# Redesigning a minibinder against an Acidovorax HPF/RaiA protein

The target was an HPF/RaiA family ribosome-associated protein from Acidovorax.

Target sequence: MQILFKSRHPEAALMRDTVERRVRFALRRLNALVPRADVQLADVNGPRGGLDKRCQIALRTDGAGEVVVSSVAGDWRTALDEALARAVRHVLKVWRRATVARRGRHRPLALQG

Starting binder: SDEVLDRMVRILARELGLSEEDLATARSIVRSELSEAGAPESPAEFEILKELAEFDIEKALARKRAQ

A model of the two together, with the target as the first chain:
């Protein structure tokens, strides 16, 4: 799995190693499904009340298209972890749809195995 | 001590519609994920571990059905 990290914010850039470890851990069961993950941290003008750290994760999936998620939180770690949870859920949803579509295209005569 | 394990298995059994005979498989898989990762320290970590366990459970049950 290839993990690319981008940030223009100096504080967020210090999290490169943490981001790579967290992403690799969260996606460890999905390695075959997700050859590439692009992670971006940004400070955005969010709602008043301190929700101004955004994490965007773009996952390239093998044959099922791209999954893009984001989350906004009051700190970088929370934004990262929430975006990762969404990313994992979306990849599994895409995988399940692709699996169902393949079975639905051919009524499997192989069921008689 | 097994409170997180029991909660995660209960949620997954409901979400996947697991039969009684499949609960032992699901519990074993969740226990393995929690042992590897440690107890989740946040709701987001709980969700990540739950999704990974769900993936493993679905694979295990599909393999069992194919035999």
């Amino acid at each position: 799995m290839q993990i690319l990290f981008k940030s223009r914010h100096p504080e967020a850039a210090l999290m490169r190693d943490t981001v790579e470890r967290r992403v690799r851990f969260a996606l460890r069961r999905l390695n075959a499904l997700v050859p590439r993950a692009d992670v971006q941290l940004a400070d955005v003008n969010g709602p008043r009340g301190g929700l101004d750290k955004r994490c965007q994760i773009a996952l390239r999936t093998d044959g099922a298209g791209e999954v893009v998620v984001s989350s906004v939180a009051g700190d970088w770690r929370t934004a990262l972890d929430e975006a990762l949870a969404r990313a994992v859920r979306h990849v599994l949803k895409v995988w399940r749809r692709a699996t169902v579509a393949r079975r639905g295209r051919h009524r499997p005569l192989a069921l008689q195995g | 001590s097994d409170e997180v394990l029991d909660r995660m298995v209960r949620i997954l059994a409901r979400e996947l519609g697991l039969s009684e005979e499949d609960l032992a498989t699901a519990r074993s898989i969740v226990r393995s994920e929690l042992s590897e990762a440690g107890a989740p320290e946040s709701p987001a970590e709980f969700e990540i571990l739950k999704e990974l366990a769900e993936f493993d459970i679905e694979k295990a049950l599909a393999r069992k059905r194919a035999q």

Every structure and every effect on binding described here was computed, and none was measured.

## Contacts along the binder's second and third helices

The first mutant was Glu33→Trp + Ile48→His. Glu33, on the binder's second helix, formed salt bridges with the target's Arg28 and Arg29, while Ile48, on the third, rested against target Ala26, Leu84 and Ala85. The mutant ranked lower than its parent, the starting design, and could not be placed reliably on the target. Losing the charge pairing or putting a polar ring on a nonpolar patch could each have been responsible.

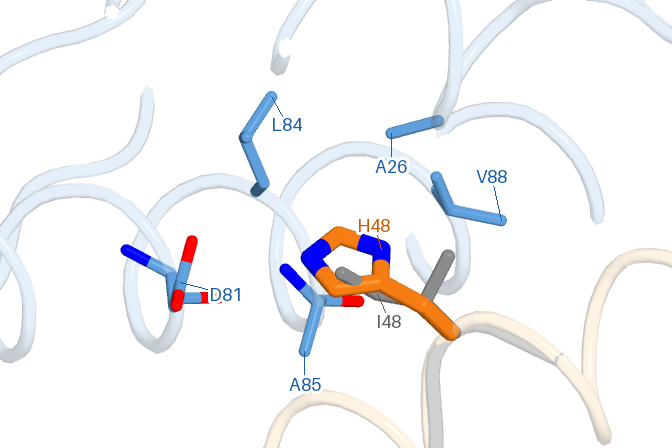
Ile48→His, laid onto the parent's pose, with the old side chain in gray, the new one in orange and target Ala26, Asp81, Leu84, Ala85 and Val88 in blue. In every panel, a dashed line is a polar contact in that particular model; the text follows the consensus of the predictions, so the two can differ.

Next came Glu36→Pro + Glu51→Ile. Binder Glu36 also paired with target Arg28 and Arg29, and Glu51 lay along target Arg89, forming a salt bridge. The ranking hardly moved, and the parent stayed. Pro36 made no lasting contact, Ile51 packed against target Val88 and Arg89, and binder Glu45 stopped packing on target Arg22. New nonpolar contact may have offset the lost salt bridges.

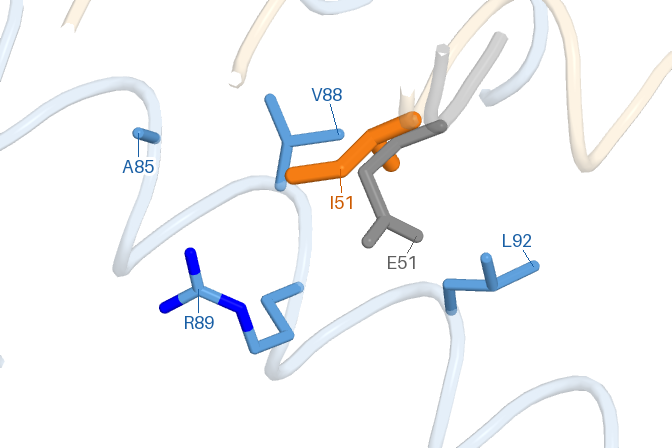
Glu51→Ile beside target Ala85, Val88, Arg89 and Leu92.

Phe55→Ile replaced a third-helix ring that leaned on the target's Leu92 and Trp95. This was a poorer predicted binder, with no dependable pose. Isoleucine is hydrophobic too, so the likely loss was the reach and flat face of the ring.

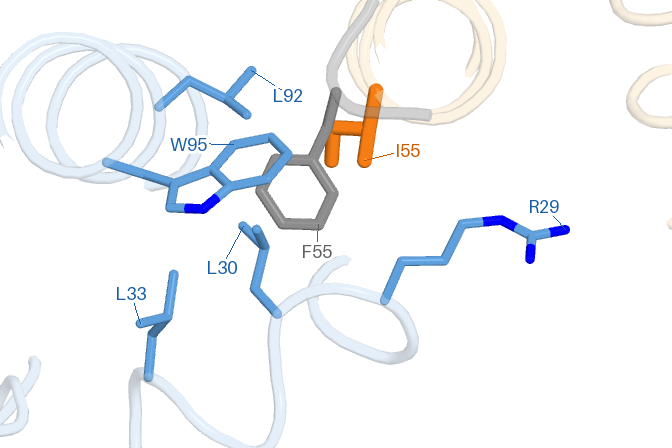
Phe55→Ile among target Arg29, Leu30, Leu33, Leu92 and Trp95.

Leu52→Asn + Glu54→Lys altered a leucine that touched target Arg29 and a glutamate paired with target Arg96. The mutant ranked higher and became the parent. Asn52 still packed on Arg29 and added a hydrogen bond to the backbone of target Ala26, whereas Lys54 put a positive charge near Arg96. Elsewhere, binder Asp56 gained packing on Arg29, Leu49 left target Phe25, and Glu51 lost its salt bridge. The backbone bond seems the likelier benefit, although neither swap was tested alone.

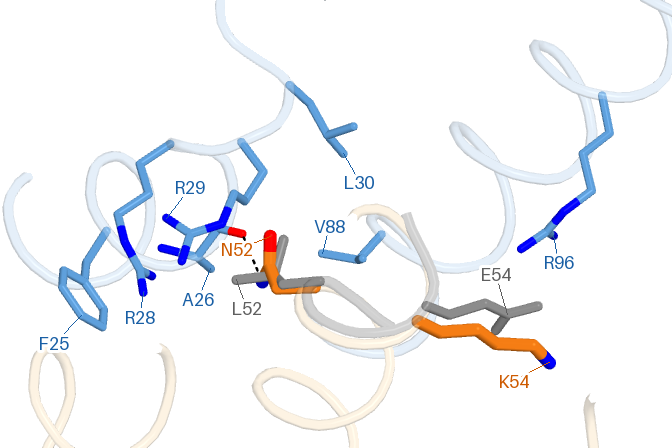
Leu52→Asn + Glu54→Lys, with target residues including Ala26, Arg29 and Arg96.

## Facing the target's Arg28 and Arg29

Glu36→Val removed the binder carboxylate that bridged to Arg28 and Arg29. It was a much poorer predicted binder, and its position on the target was uncertain. Valine cannot pair with arginine, and its branching suits a helix poorly.

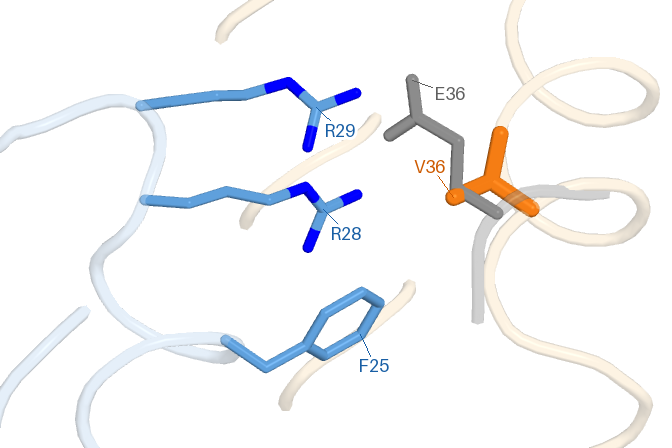
Glu36→Val near target Phe25, Arg28 and Arg29.

Glu36→Met exchanged the same salt-bridging residue for a longer, flexible side chain. It ranked far lower, also without a trustworthy pose. Methionine is comfortable in helices, so the shared problem was more plausibly a greasy group replacing an acid beside the arginines. The contacts do not explain why proline had been tolerated, though that was in an earlier parent and alongside another swap.

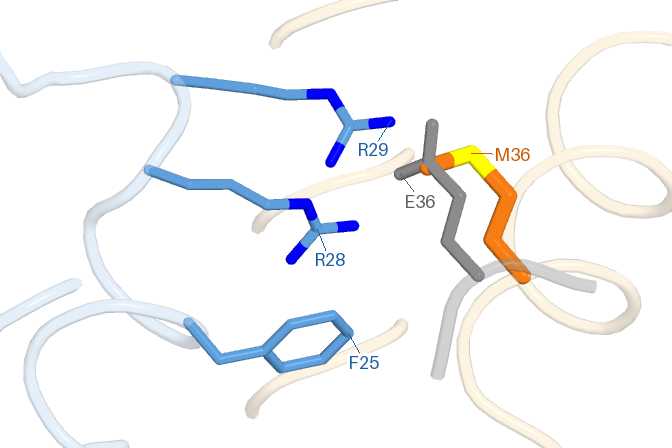
Glu36→Met near target Phe25, Arg28 and Arg29.

## The third helix along the target's Ala85 to Arg96

In Glu51→Phe + Phe55→Pro, the outgoing glutamate lay against target Val88, Arg89 and Leu92, and the outgoing ring against target Arg29, Leu30, Leu92 and Trp95. The pair ranked far below the parent, and no convincing complex emerged. Proline would both remove the ring and disturb the helix, so this said little about an aromatic residue at 51.

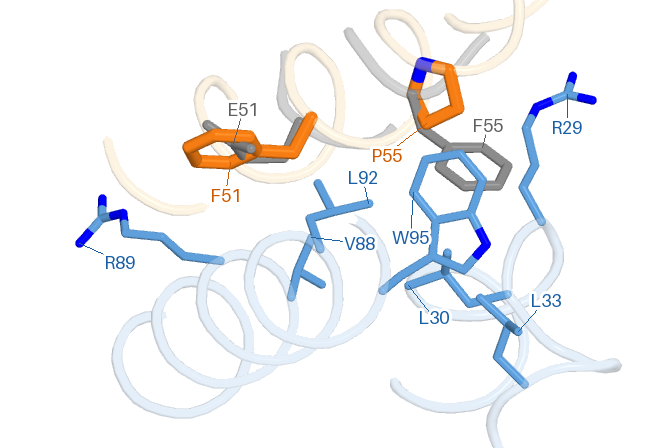
Glu51→Phe + Phe55→Pro, with target residues including Val88, Arg89, Leu92 and Trp95.

Glu47→Gly + Phe55→Leu changed that same well-packed ring and a glutamate that only grazed target Ala85 and Arg89. The result was a poorer predicted binder whose placement was unresolved. Leucine may have been an inadequate substitute for the ring, but glycine could also have loosened the helix.

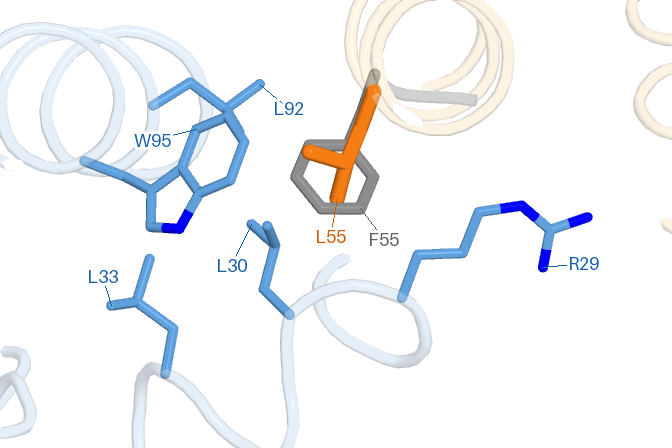
Phe55→Leu among target Arg29, Leu30, Leu33, Leu92 and Trp95.

Glu47→Asp shortened the binder's glutamate at the fringe of Ala85 and Arg89 while keeping its charge. It ranked about level with the parent and was not kept. Asp47 did form a salt bridge with target Arg89, but such a pair at the edge of an interface probably gains little over contact with water.

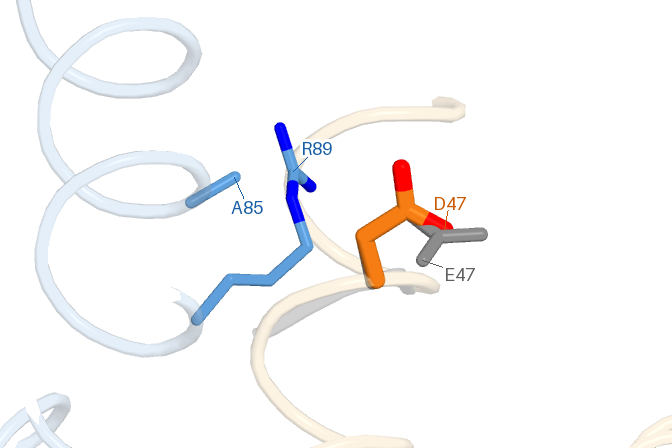
Glu47→Asp beside target Ala85 and Arg89.

Glu58→Arg reversed the charge of a binder residue that paired with target Arg96. The mutant ranked lower. Arg58 packed against Arg96, bringing like charges together, and binder Lys54 was no longer close to that arginine. Trading attraction for repulsion was the likely cost.

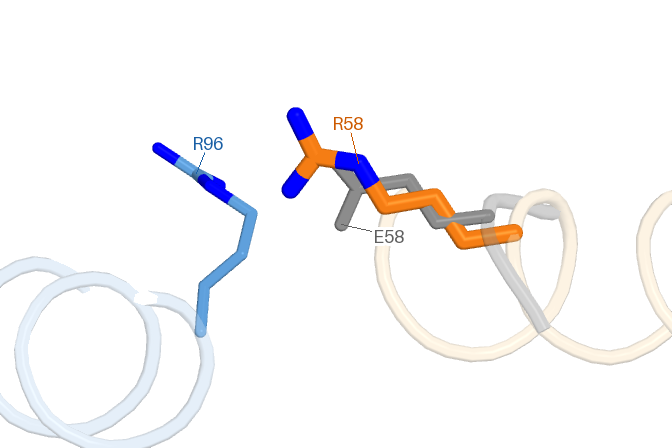
Glu58→Arg beside target Arg96.

## Around the target's Phe25, Ala26 and Leu84

Ala37→Leu + Ile48→Trp enlarged the binder alanine resting on target Phe25 and the isoleucine seated on target Ala26, Leu84 and Ala85. This was a far poorer predicted binder, lacking a reliable pose. Crowding seems likely, though it could have arisen at either site.

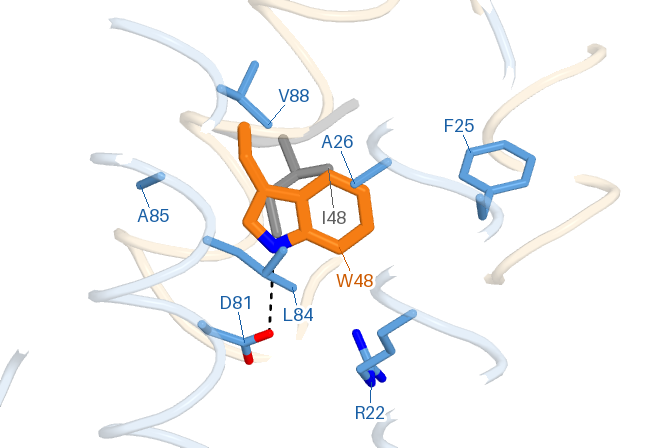
Ile48→Trp, with target residues including Phe25, Ala26, Leu84 and Ala85.

Ile48→Ala + Asp56→Glu trimmed the same isoleucine and lengthened an aspartate that packed and paired with target Arg29. It too ranked far lower, and the binding geometry was left in doubt. Alanine would leave much of the nonpolar patch uncovered, which makes it the stronger suspect, but Glu56 may have contributed.

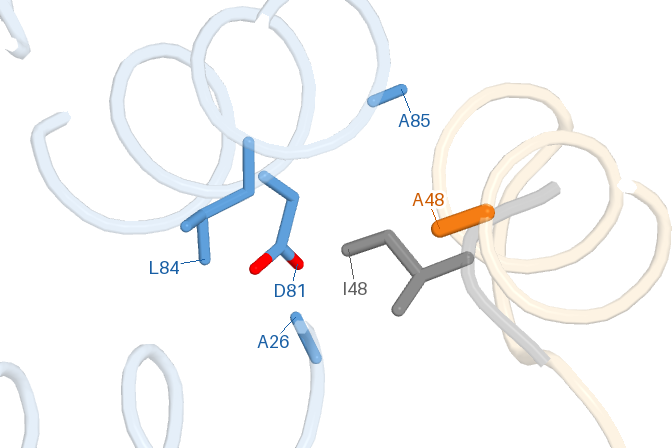
Ile48→Ala near target Ala26, Asp81, Leu84 and Ala85.

## Packing across the target's helices

Glu51→Gln neutralized the binder side chain lying on target Val88, Arg89 and Leu92. It was a better predicted binder and took over as parent. Gln51 kept the same neighbors, and binder Glu47 settled against target Ala85. The glutamate had already lost its salt bridge, so a neutral amide was probably easier to bury on this partly nonpolar surface.

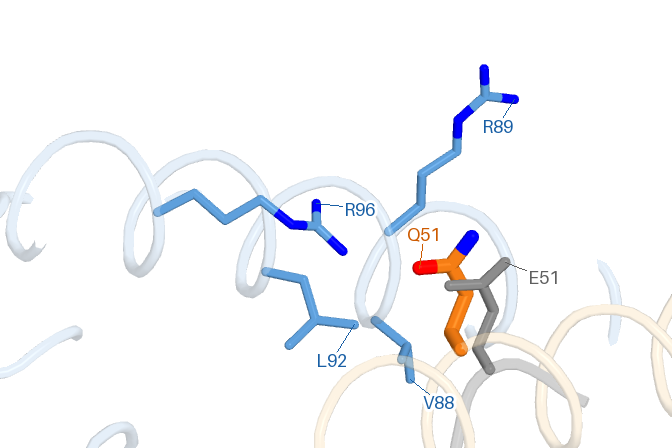
Glu51→Gln with target Val88, Arg89, Leu92 and Arg96.

Phe55→Ile was then made in this parent, where the ring touched target Arg29, Leu30, Leu92 and Trp95. Once more it ranked lower. This time the contacts could be read: Ile55 retained Arg29, Leu30 and Leu92 but lost Trp95, while binder Glu47 gained a salt bridge to target Arg89. That supported the idea that the ring's reach toward Trp95 mattered.

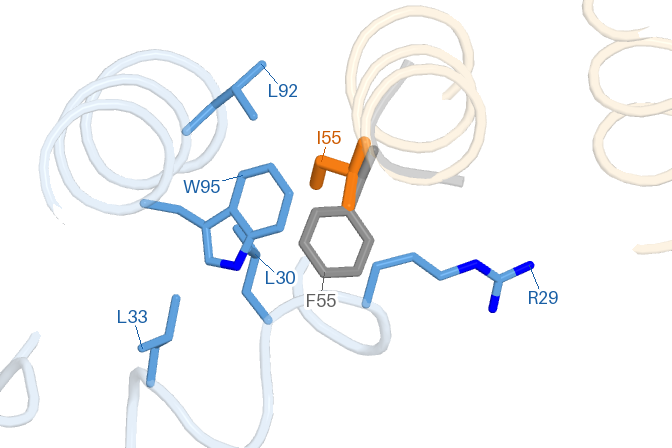
Phe55→Ile among target Arg29, Leu30, Leu33, Leu92 and Trp95.

Ile48→Val took a single carbon from the binder's contact with target Ala26, Leu84 and Ala85. The mutant was a poorer predicted binder. Val48 touched the same residues, and binder Glu47 again paired with target Arg89, so the contacts alone did not explain the drop. Presumably valine filled the space less snugly.

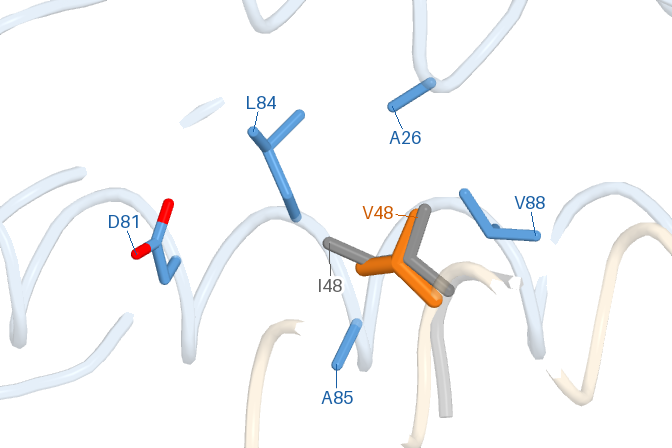
Ile48→Val with target Ala26, Asp81, Leu84, Ala85 and Val88.

## The rim of the interface and its neighbors

Glu36→Phe + Lys59→Gly replaced the binder acid paired with target Arg28 and Arg29, along with a lysine that just brushed target Trp95. The mutant ranked far lower and had no credible pose. Phenylalanine fitted the pattern of valine and methionine at 36, although glycine may also have weakened the third helix.

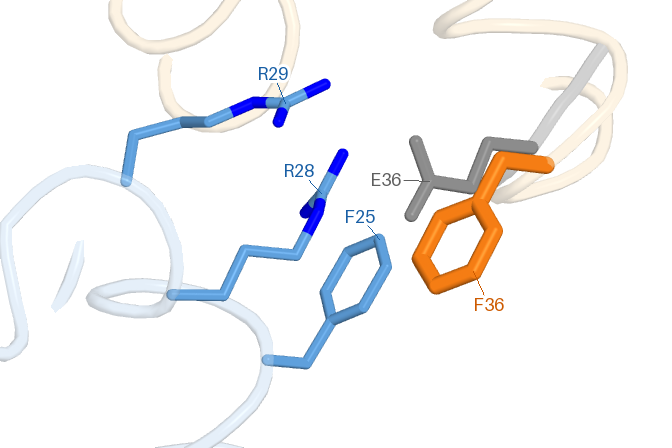
Glu36→Phe near target Phe25, Arg28 and Arg29.

Glu45→Asn + Gln51→Tyr came next. Binder Glu45 formed salt bridges with target Arg22 and Arg77 but sat near the like-charged Asp81, and Gln51 lay on target Val88, Arg89 and Leu92. This better predicted binder became the new parent. Asn45 gave up the salt bridges and hydrogen-bonded to Asp81, while Tyr51 covered the same residues as glutamine had.

The binder's other contacts shifted as well. Asn52 gained a hydrogen bond to the backbone of target Arg29, Lys54 moved its packing from target Arg96 to Leu92, and Glu47 came off target Ala85. Relief of repulsion at 45 and a broader packing surface at 51 were both plausible benefits, and they could not be separated.

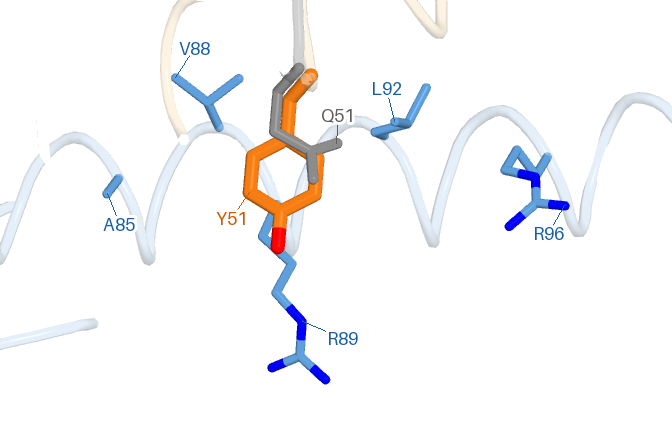
Gln51→Tyr with target Ala85, Val88, Arg89, Leu92 and Arg96.

Asp56→Met removed a binder acid that both packed against target Arg29 and formed a salt bridge with it. The mutant ranked higher and was carried forward. Met56 kept the packing without the charge pair. Arginine has a long hydrocarbon stem that methionine can lie along, and binder Glu33 and Glu36 still answered its charge. Methionine's greater preference for helices may also have helped.

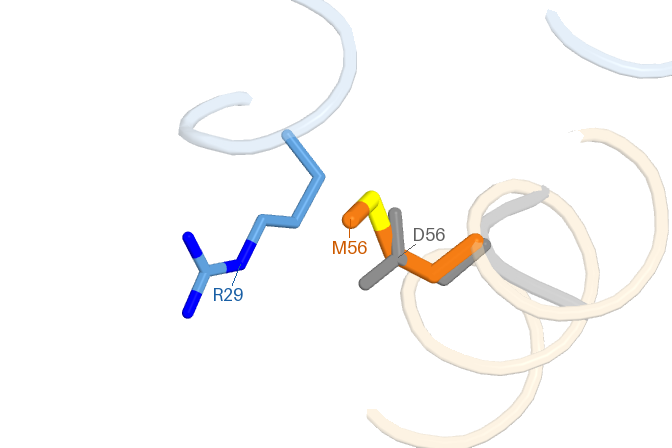
Asp56→Met beside target Arg29.

Ile48→Leu + Lys59→Glu changed the isoleucine on target Ala26, Leu84 and Ala85 and the lysine now packed on target Trp95. It was a much poorer predicted binder. Leu48 kept those contacts and added target Val88, and Glu59 still touched Trp95. However, binder Glu33 stopped packing on target Arg29, and Asn52 lost its bond to that residue's backbone. Leucine's different branching may have shifted the binder, but the charge reversal could share the blame.

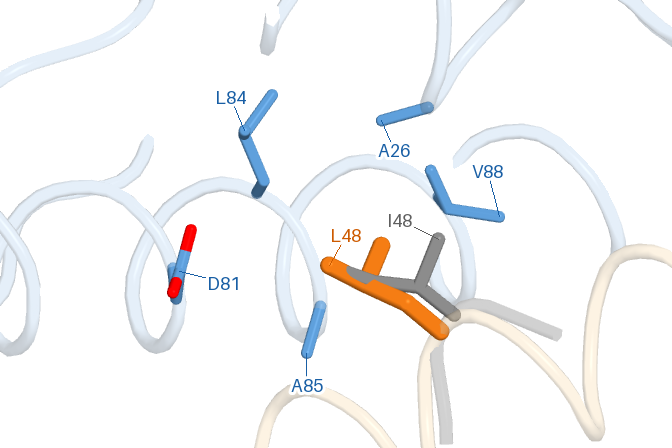
Ile48→Leu with target Ala26, Asp81, Leu84, Ala85 and Val88.

## What this target wants from a binder

The best design was the Asp56→Met mutant, which carried Glu45→Asn + Glu51→Tyr + Leu52→Asn + Glu54→Lys + Asp56→Met relative to the start. It ranked far higher than the starting design, and its interface was predicted with confidence.

Final binder: SDEVLDRMVRILARELGLSEEDLATARSIVRSELSEAGAPESPANFEILKYNAKFMIEKALARKRAQ

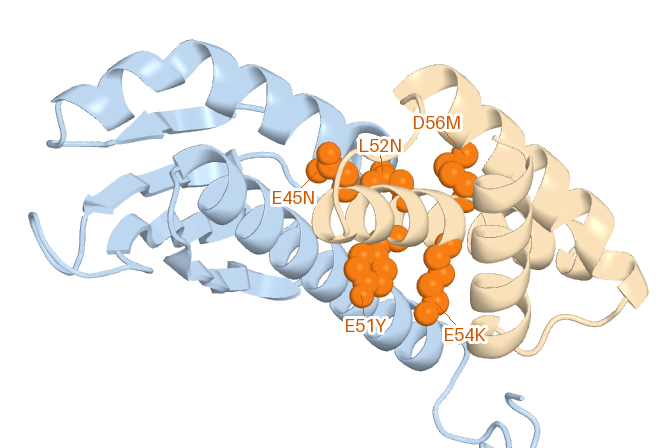
The whole final complex, with the target in pale blue, the binder in pale orange and the side chains that differ from the start as orange spheres.

The predictions favored closely fitted hydrophobic anchors on the binder's third helix. Position 48 wanted isoleucine against target Ala26, Leu84 and Ala85, and even valine ranked lower. Position 55 wanted phenylalanine, which in the final model spanned target Arg29, Leu30, Leu33, Leu92 and Trp95. Every mutant that altered either anchor fared worse, though several carried another swap.

Around those anchors, the predictions favored neutral side chains: glutamine or tyrosine at 51 over target Val88, Arg89 and Leu92, and methionine at 56 along target Arg29. Asparagine at 52, bonded to the target's backbone at Ala26 and Arg29, also appeared useful. Like Asn45, Tyr51 and Lys54, however, it arrived in a pair and could not be credited alone.

The target face was rich in arginine, yet only some binder acids earned their place. The predictions favored keeping Glu36 opposite target Arg28 and Arg29 and Glu58 opposite Arg96, with weaker evidence for Glu33. They argued against valine, methionine or phenylalanine at 36, arginine at 58, and any reshaping of the anchors. An added salt bridge at 47 brought no predicted gain, and giving one up at 56 improved the ranking.